A minibinder for the HK97 gp10 family phage protein from Megasphaera

Target sequence: MERVLQGFAGGGKVQSAIKQASRRAAITARKAGAQEIRSMYTIKAGDLKSAAVIKPDALGTTIHIRGPEEPVTKYKATRRRKGIFVSIKKGSGSIVPRSFDMPGRGFAAREGRPRYPVTGLFGPAVPQLYGNPAVVARMTDEGMAMYEKRLMHELERLAGG

Starting binder sequence: MSELEEFREAFKKALEEGKEIKFAVFRIPADTGEIYIAFYAEDKDGKDPTSAIFKIKGKEEEE

Structure prediction before any mutation:
Amino acid sequence: MERVLQGFAGGGKVQSAIKQASRRAAITARKAGAQEIRSMYTIKAGDLKSAAVIKPDALGTTIHIRGPEEPVTKYKATRRRKGIFVSIKKGSGSIVPRSFDMPGRGFAAREGRPRYPVTGLFGPAVPQLYGNPAVVARMTDEGMAMYEKRLMHELERLAGG
Amino acid sequence: MSELEEFREAFKKALEEGKEIKFAVFRIPADTGEIYIAFYAEDKDGKDPTSAIFKIKGKEEEE
């Protein structure tokens, strides 16, 4: 593919079209990934796009997905009589053993019978959510489809013009 | 085993070992339209890093 395109295309206009197509594909893939994540996980939506930064360069376009493990309060987490109910994936959830609300500090759990040590309750980091196979598959399919569509459109425009 | 399945296996193994996924990268090369994913994971102490890159879709050699 690469050598064939370089052999037939030549010139900056075709190279720009290839670069533009990869950028549009990455934007589409990120949107598709976020939509799939929201269909599967209880995460509050505001952090998904901000954690996934689009970085175009001369060789392609990269989605960088970074972030720490998220407190369970970024997911569905509620105080119940027997502890903290946490649901990371839609349709599932349970009360975390030995869990409690630390007012002003968030939800936590004791590691065992002793009162200490205490560990904060966290769900997956955003990079882990985007790594889910269904999310990756959707990003790949929609990203590739957009790349091909956009590249063909730009090449047709250049040939007509 | 497909490269997407190899990704799934590596990612799953890192999570089963209790590692934290520190970042992931999804990349579409400008010239080939191939798609890659990479991840970086380490334990909470940063002592046992795992990183890998996989080509998860491309037009090479059509299955």

All structures and binding effects described here are computed predictions rather than measurements, and they may be mistaken.

The first step, K59F in a binder loop, greatly reduced predicted binding and was dropped. The lysine had made no lasting contact with the target, and the phenylalanine variant could not be placed reliably, so the contacts offered no explanation.

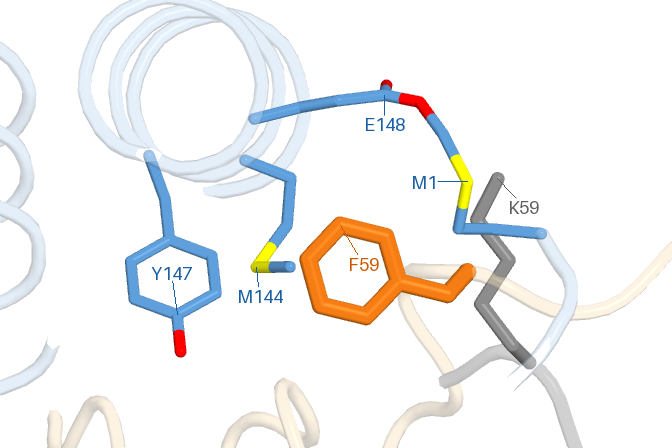
K59F near target M144, Y147 and E148, with the old side chain in gray, the new one in orange and target residues in blue. Dashes in these pictures mark polar contacts in a single prediction; the text counts only contacts that most of the models share.

The next step combined R8M, E20H and V25F, and scored far below the starting design, which was retained. In the binder's helix, R8 had rested against target P133; in its first strand, E20 had lain near the like-charged target E69, and V25 against target T62. The new binding mode was too uncertain to show which substitution was responsible.

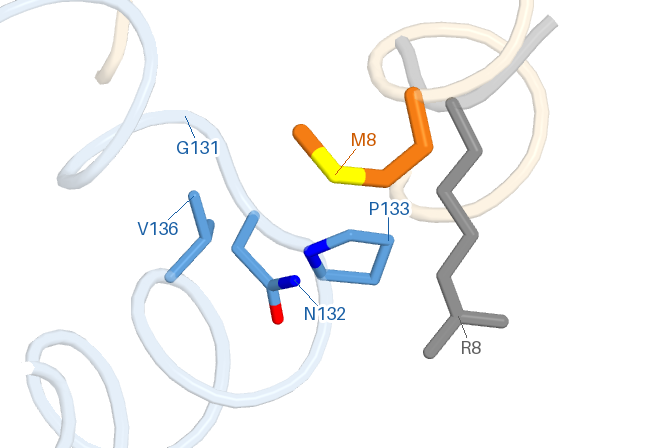
R8M beside target G131, N132, P133 and V136.

With L4F, F23E and K59F together, predicted binding improved, and this became the best design so far. In the helix, L4 had touched target V136, and the larger F4 reached P133 as well. In the first strand, E23 kept the phenylalanine's contact with target R66 and added a hydrogen bond to H64, a plausible fit for an acid beside polar and basic side chains. Binder F59 now lay against target A137, T140 and D141. No substitution could be credited alone, but K59F, so costly by itself, was evidently acceptable in this company.

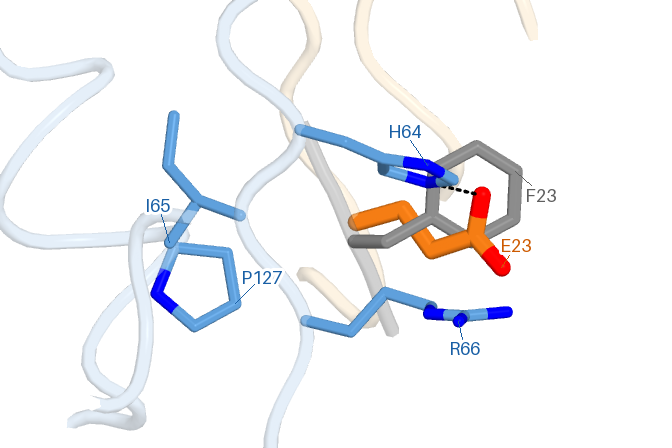
F23E with target H64, I65, R66 and P127.

F7M, made on that design, gave a far poorer predicted binder and was discarded. From the binder's helix, the F7 ring had covered target G131, P133 and V136. Methionine found no stable contact, and binder F4 and R8 also lost their hold on this patch. A broad, rigid ring probably seated the helix against the shallow surface around the glycine in a way that a flexible hydrophobic chain could not.

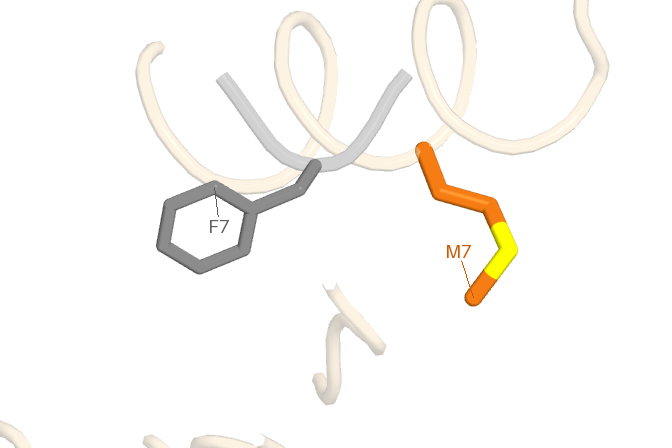
F7M with the old binder laid onto the new pose and no target residue close enough to be drawn.

A step comprising E20K, F26A and T32H was predicted to weaken binding greatly and was not kept. Binder F26, in the first strand, had reached among target I63, M139 and T140. Alanine preserved the backbone hydrogen bond and contact with I63 but fell short of the others, while binder F7 left target G131. K20 replaced a like-charge pairing with a salt bridge to target E69, and binder loop position 32 remained unengaged. Emptying a largely hydrophobic pocket was the likeliest cause, although F26A was not tested alone.

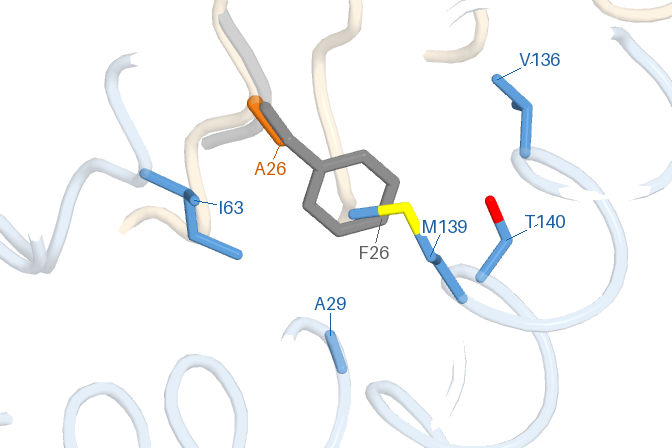
F26A among target A29, I63, V136, M139 and T140.

F4E scored below the best design so far, and phenylalanine stayed. The ring had lain on target P133 and V136, whereas glutamate held no consistent contact, and binder F7 also came away from target G131 and V136. A carboxylate is costly to remove from water, and this nonpolar patch presumably offered it nothing in return.

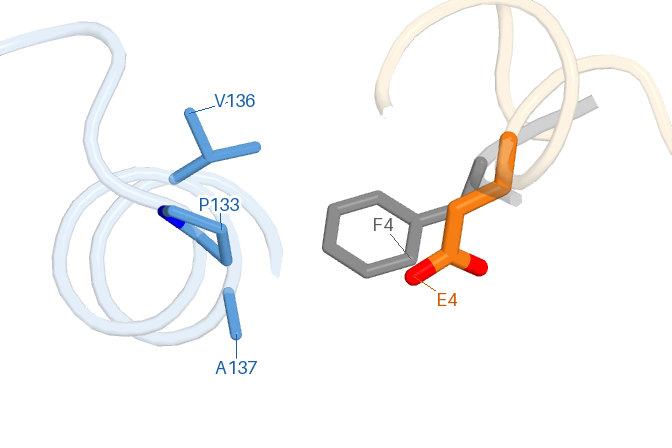
F4E near target P133, V136 and A137.

Combining F7T, R27E and T32H reduced predicted binding sharply, and all three were dropped. No dependable complex emerged, so only the old contacts could suggest why. F7T removed the ring that had covered target G131, P133 and V136. R27E put an acid where the binder's arginine had formed a salt bridge with target D57 and a hydrogen bond with T62. Either might have been damaging, while binder T32 had no regular contact to lose.

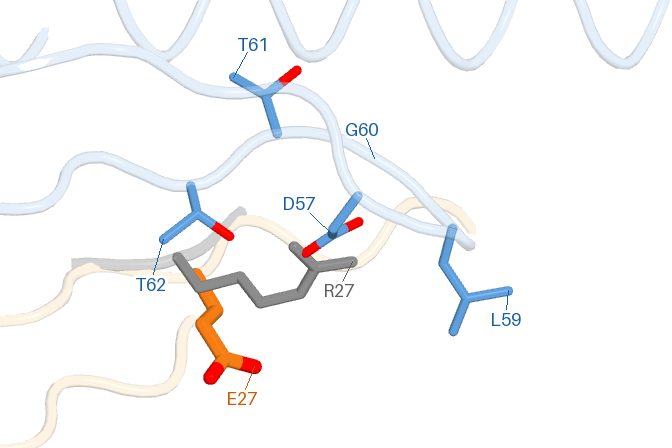
R27E beside target D57, G60 and T62.

T32I left predicted binding essentially unchanged and was not adopted. Unlike threonine, isoleucine reached from the binder loop to target E2 and Q6, and binder I28 and P29 gained contacts with target G143 and Y147, respectively. However, binder A30 lost its contact with target I18 and its backbone hydrogen bond to L59. The gains and losses may have cancelled.

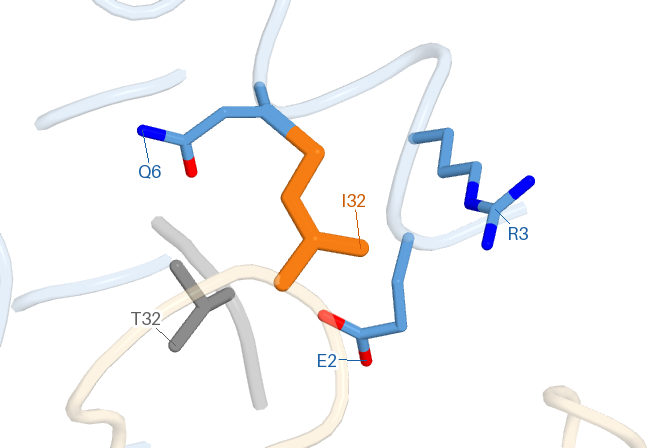
T32I with target E2, R3 and Q6.

In the same loop, A30W produced a poorer predicted binder, so alanine was retained. A30 had fitted against target I18 and L59, with backbone hydrogen bonds to L59 and Y147. Tryptophan spread further, onto target K19, S22, A58 and G60, but the bond to Y147 disappeared. Its bulk may have strained the fit of the loop despite the wider contact.

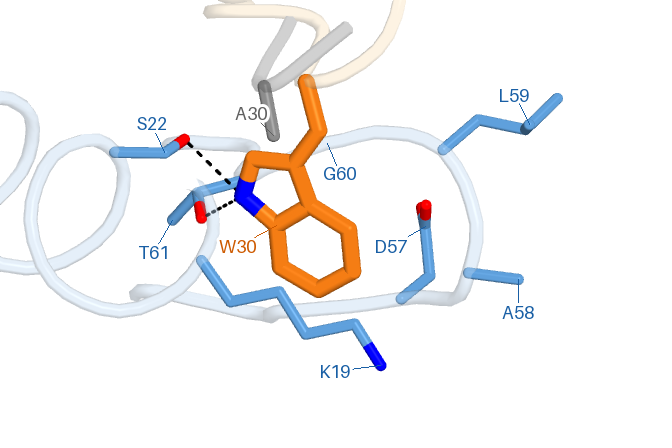
A30W among target K19, S22, A58, L59 and G60.

The step containing F11Q, L15N and E23D scored far below the best design so far and was set aside. Binder helix residues F11 and L15 had both leaned on target Q128, with F11 also meeting G131, while binder E23 had engaged target H64 and R66. The variant's position on the target was uncertain. Making the helix face polar and shortening the acid's reach were both possible causes.

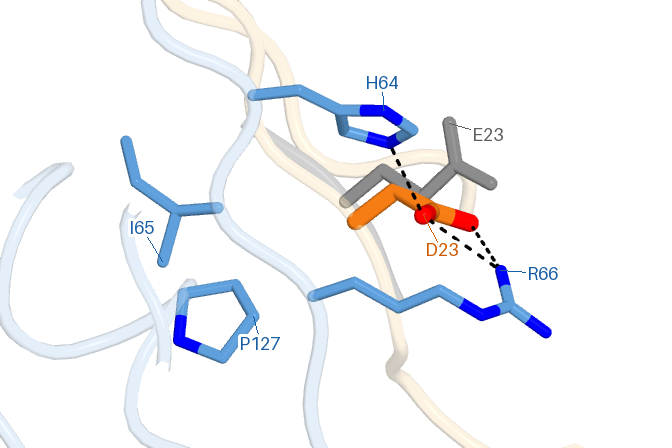
E23D near target H64, I65, R66 and P127.

V25L made no appreciable difference to predicted binding, and valine remained. From the binder's first strand, valine had touched target H64, and leucine extended to T62 as well. This position on the paired strands seemed to have room for a slightly larger aliphatic group without rewarding it.

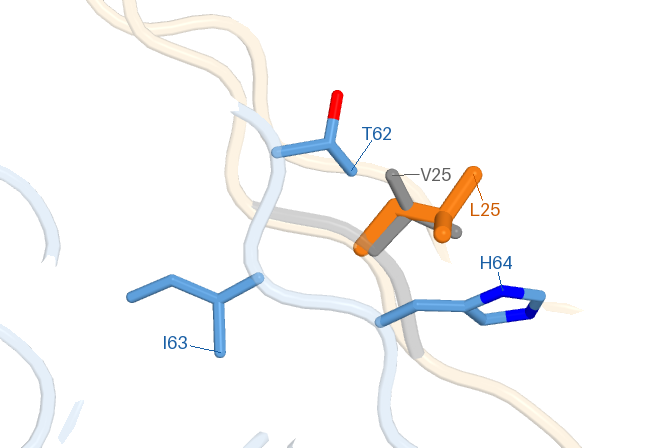
V25L alongside target T62, I63 and H64.

Together, F11P, A30Y and T32R were predicted to weaken binding severely and were rejected. Proline lost the contacts of F11 with target Q128 and G131, and binder F4 and F7 slipped from target V136 and G131, respectively. Y30 covered much the same surface as tryptophan had, adding hydrogen bonds to the backbone of target D57 and G60 but losing the one to Y147, which binder R32 only grazed. A proline within the helix and a bulky ring in the loop could each have contributed.

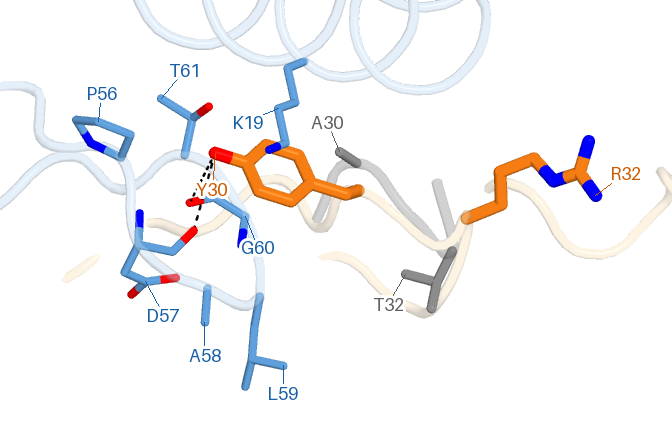
A30Y and T32R with target K19, D57, A58, L59 and G60.

F59I scored about level with the best design so far and was not carried forward. The binder's phenylalanine had met target A137, T140 and D141, whereas isoleucine kept only D141; meanwhile binder F4 picked up target A137. An aromatic ring therefore appeared dispensable at this loop position.

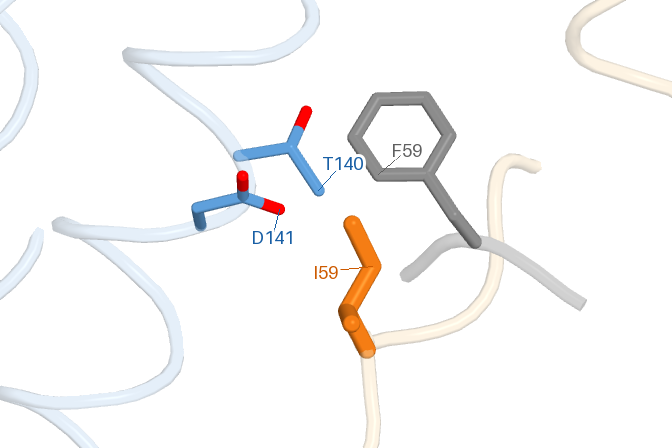
F59I near target T140 and D141, with the old binder laid onto the new pose.

F4W, R8L and E34V, introduced in one step, gave a much poorer predicted binder and were dropped. W4 still met target P133 and V136, L8 still met P133, and position 34 in the binder's second strand had no persistent contact before or after. Binder F7 did lose target G131, hinting at a shifted helix, but the contacts did not account well for so large an effect.

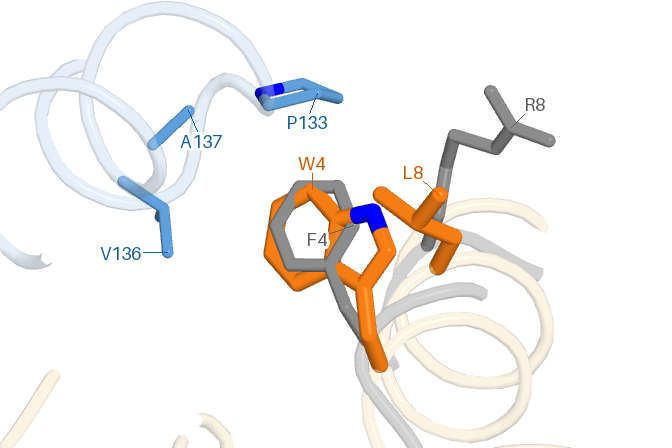
F4W and R8L beside target P133, V136 and A137.

After D31V, predicted binding was about the same, and aspartate was kept. This binder loop residue had only brushed target I18 and L59, and valine added a similarly faint contact with Y147. Elsewhere, binder F4 gained target A137 and binder K57 gained target T140. Position 31 was probably too peripheral for its charge to matter much.

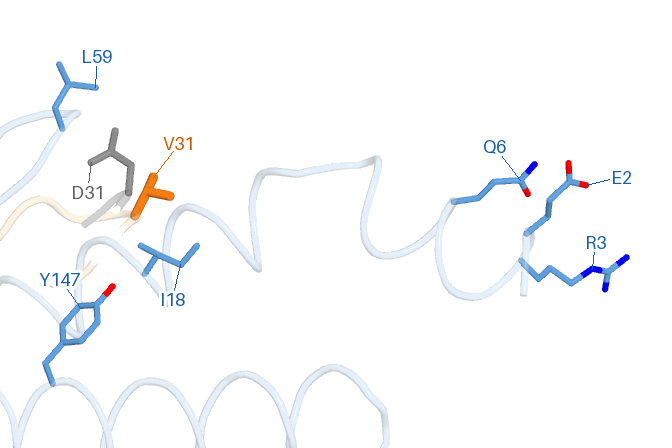
D31V with target E2, I18, L59 and Y147.

A step joining A24V, G58S and F59L was predicted to strengthen binding and became the best design so far. V24 retained alanine's backbone hydrogen bond to target I65 and its contacts with I65 and P127. Valine favors strands and may have filled this nonpolar site more fully. The light contact of binder position 58 moved from target T140 to M144, and binder L59 settled on M144 too, leaving the patch that phenylalanine had occupied. Binder F26 gained target I65 and lost T140. The contributions of the three substitutions could not be separated.

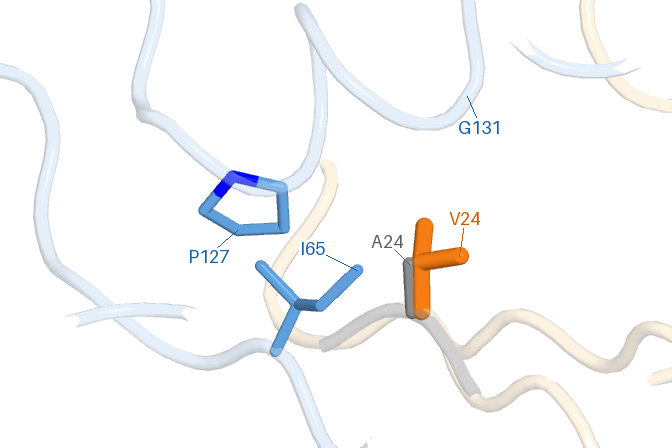
A24V against target I65, P127 and G131.

P29G, at the end of the binder's first strand, improved predicted binding over that design and was kept. Proline had skimmed target S22, L59, G60 and Y147, and glycine made only light contact with L59 and Y147. Nearby, binder F26 exchanged target I65 and V136 for A29 and T140, and binder I28 lost a backbone hydrogen bond to target S22. Binder F7 also gained target P133. Since glycine added no contact of its own, the benefit may have come from a freer backbone that let the strand settle differently.

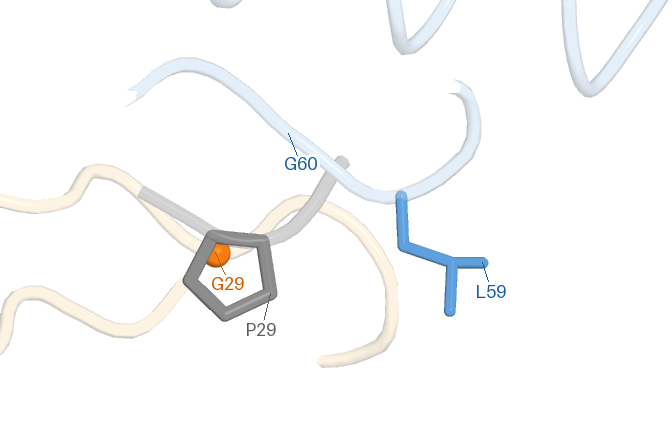
P29G next to target L59 and G60.

The best design overall carried L4F, F23E, A24V, P29G, G58S and K59L relative to the start. It was a far better predicted binder than the starting design, and its interface was modelled with confidence.

Final binder sequence: MSEFEEFREAFKKALEEGKEIKEVVFRIGADTGEIYIAFYAEDKDGKDPTSAIFKIKSLEEEE

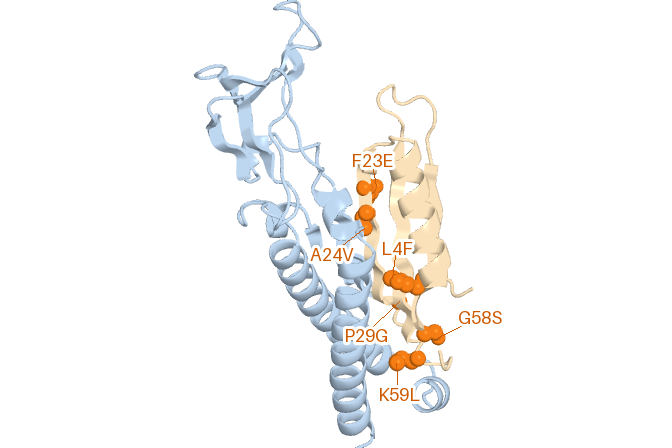
The whole final complex, with the target in pale blue, the binder in pale orange and the side chains that differ from the start as orange spheres.

For this target, the predictions favored a binder strand whose backbone at positions 24, 26 and 28 paired with target I65, I63 and T61. The preferred side chains there were hydrophobic: valine near target P127, phenylalanine reaching toward target A29 and M139, and isoleucine against target A25 and Y147. On the strand's other face, the best design matched charges, with binder E23 beside target H64 and R66, and binder R27 beside target D57. Where the strand ended, glycine was preferred to proline at binder position 29, and alanine to a large aromatic residue at 30.

The predictions also favored a nonpolar binder helix face over target Q128, G131, P133 and V136, with phenylalanines at 4, 7 and 11. Single substitutions argued against an acid at 4 and against replacing the ring at 7 with methionine; the case for keeping F11, F26 and R27 rested on their contacts and on combined substitutions. Binder positions 25, 31, 32 and 59 accepted aliphatic replacements with little predicted effect. Added contact alone was a poor guide, and the designs predicted to bind best kept both the paired strand and the aromatic helix face seated.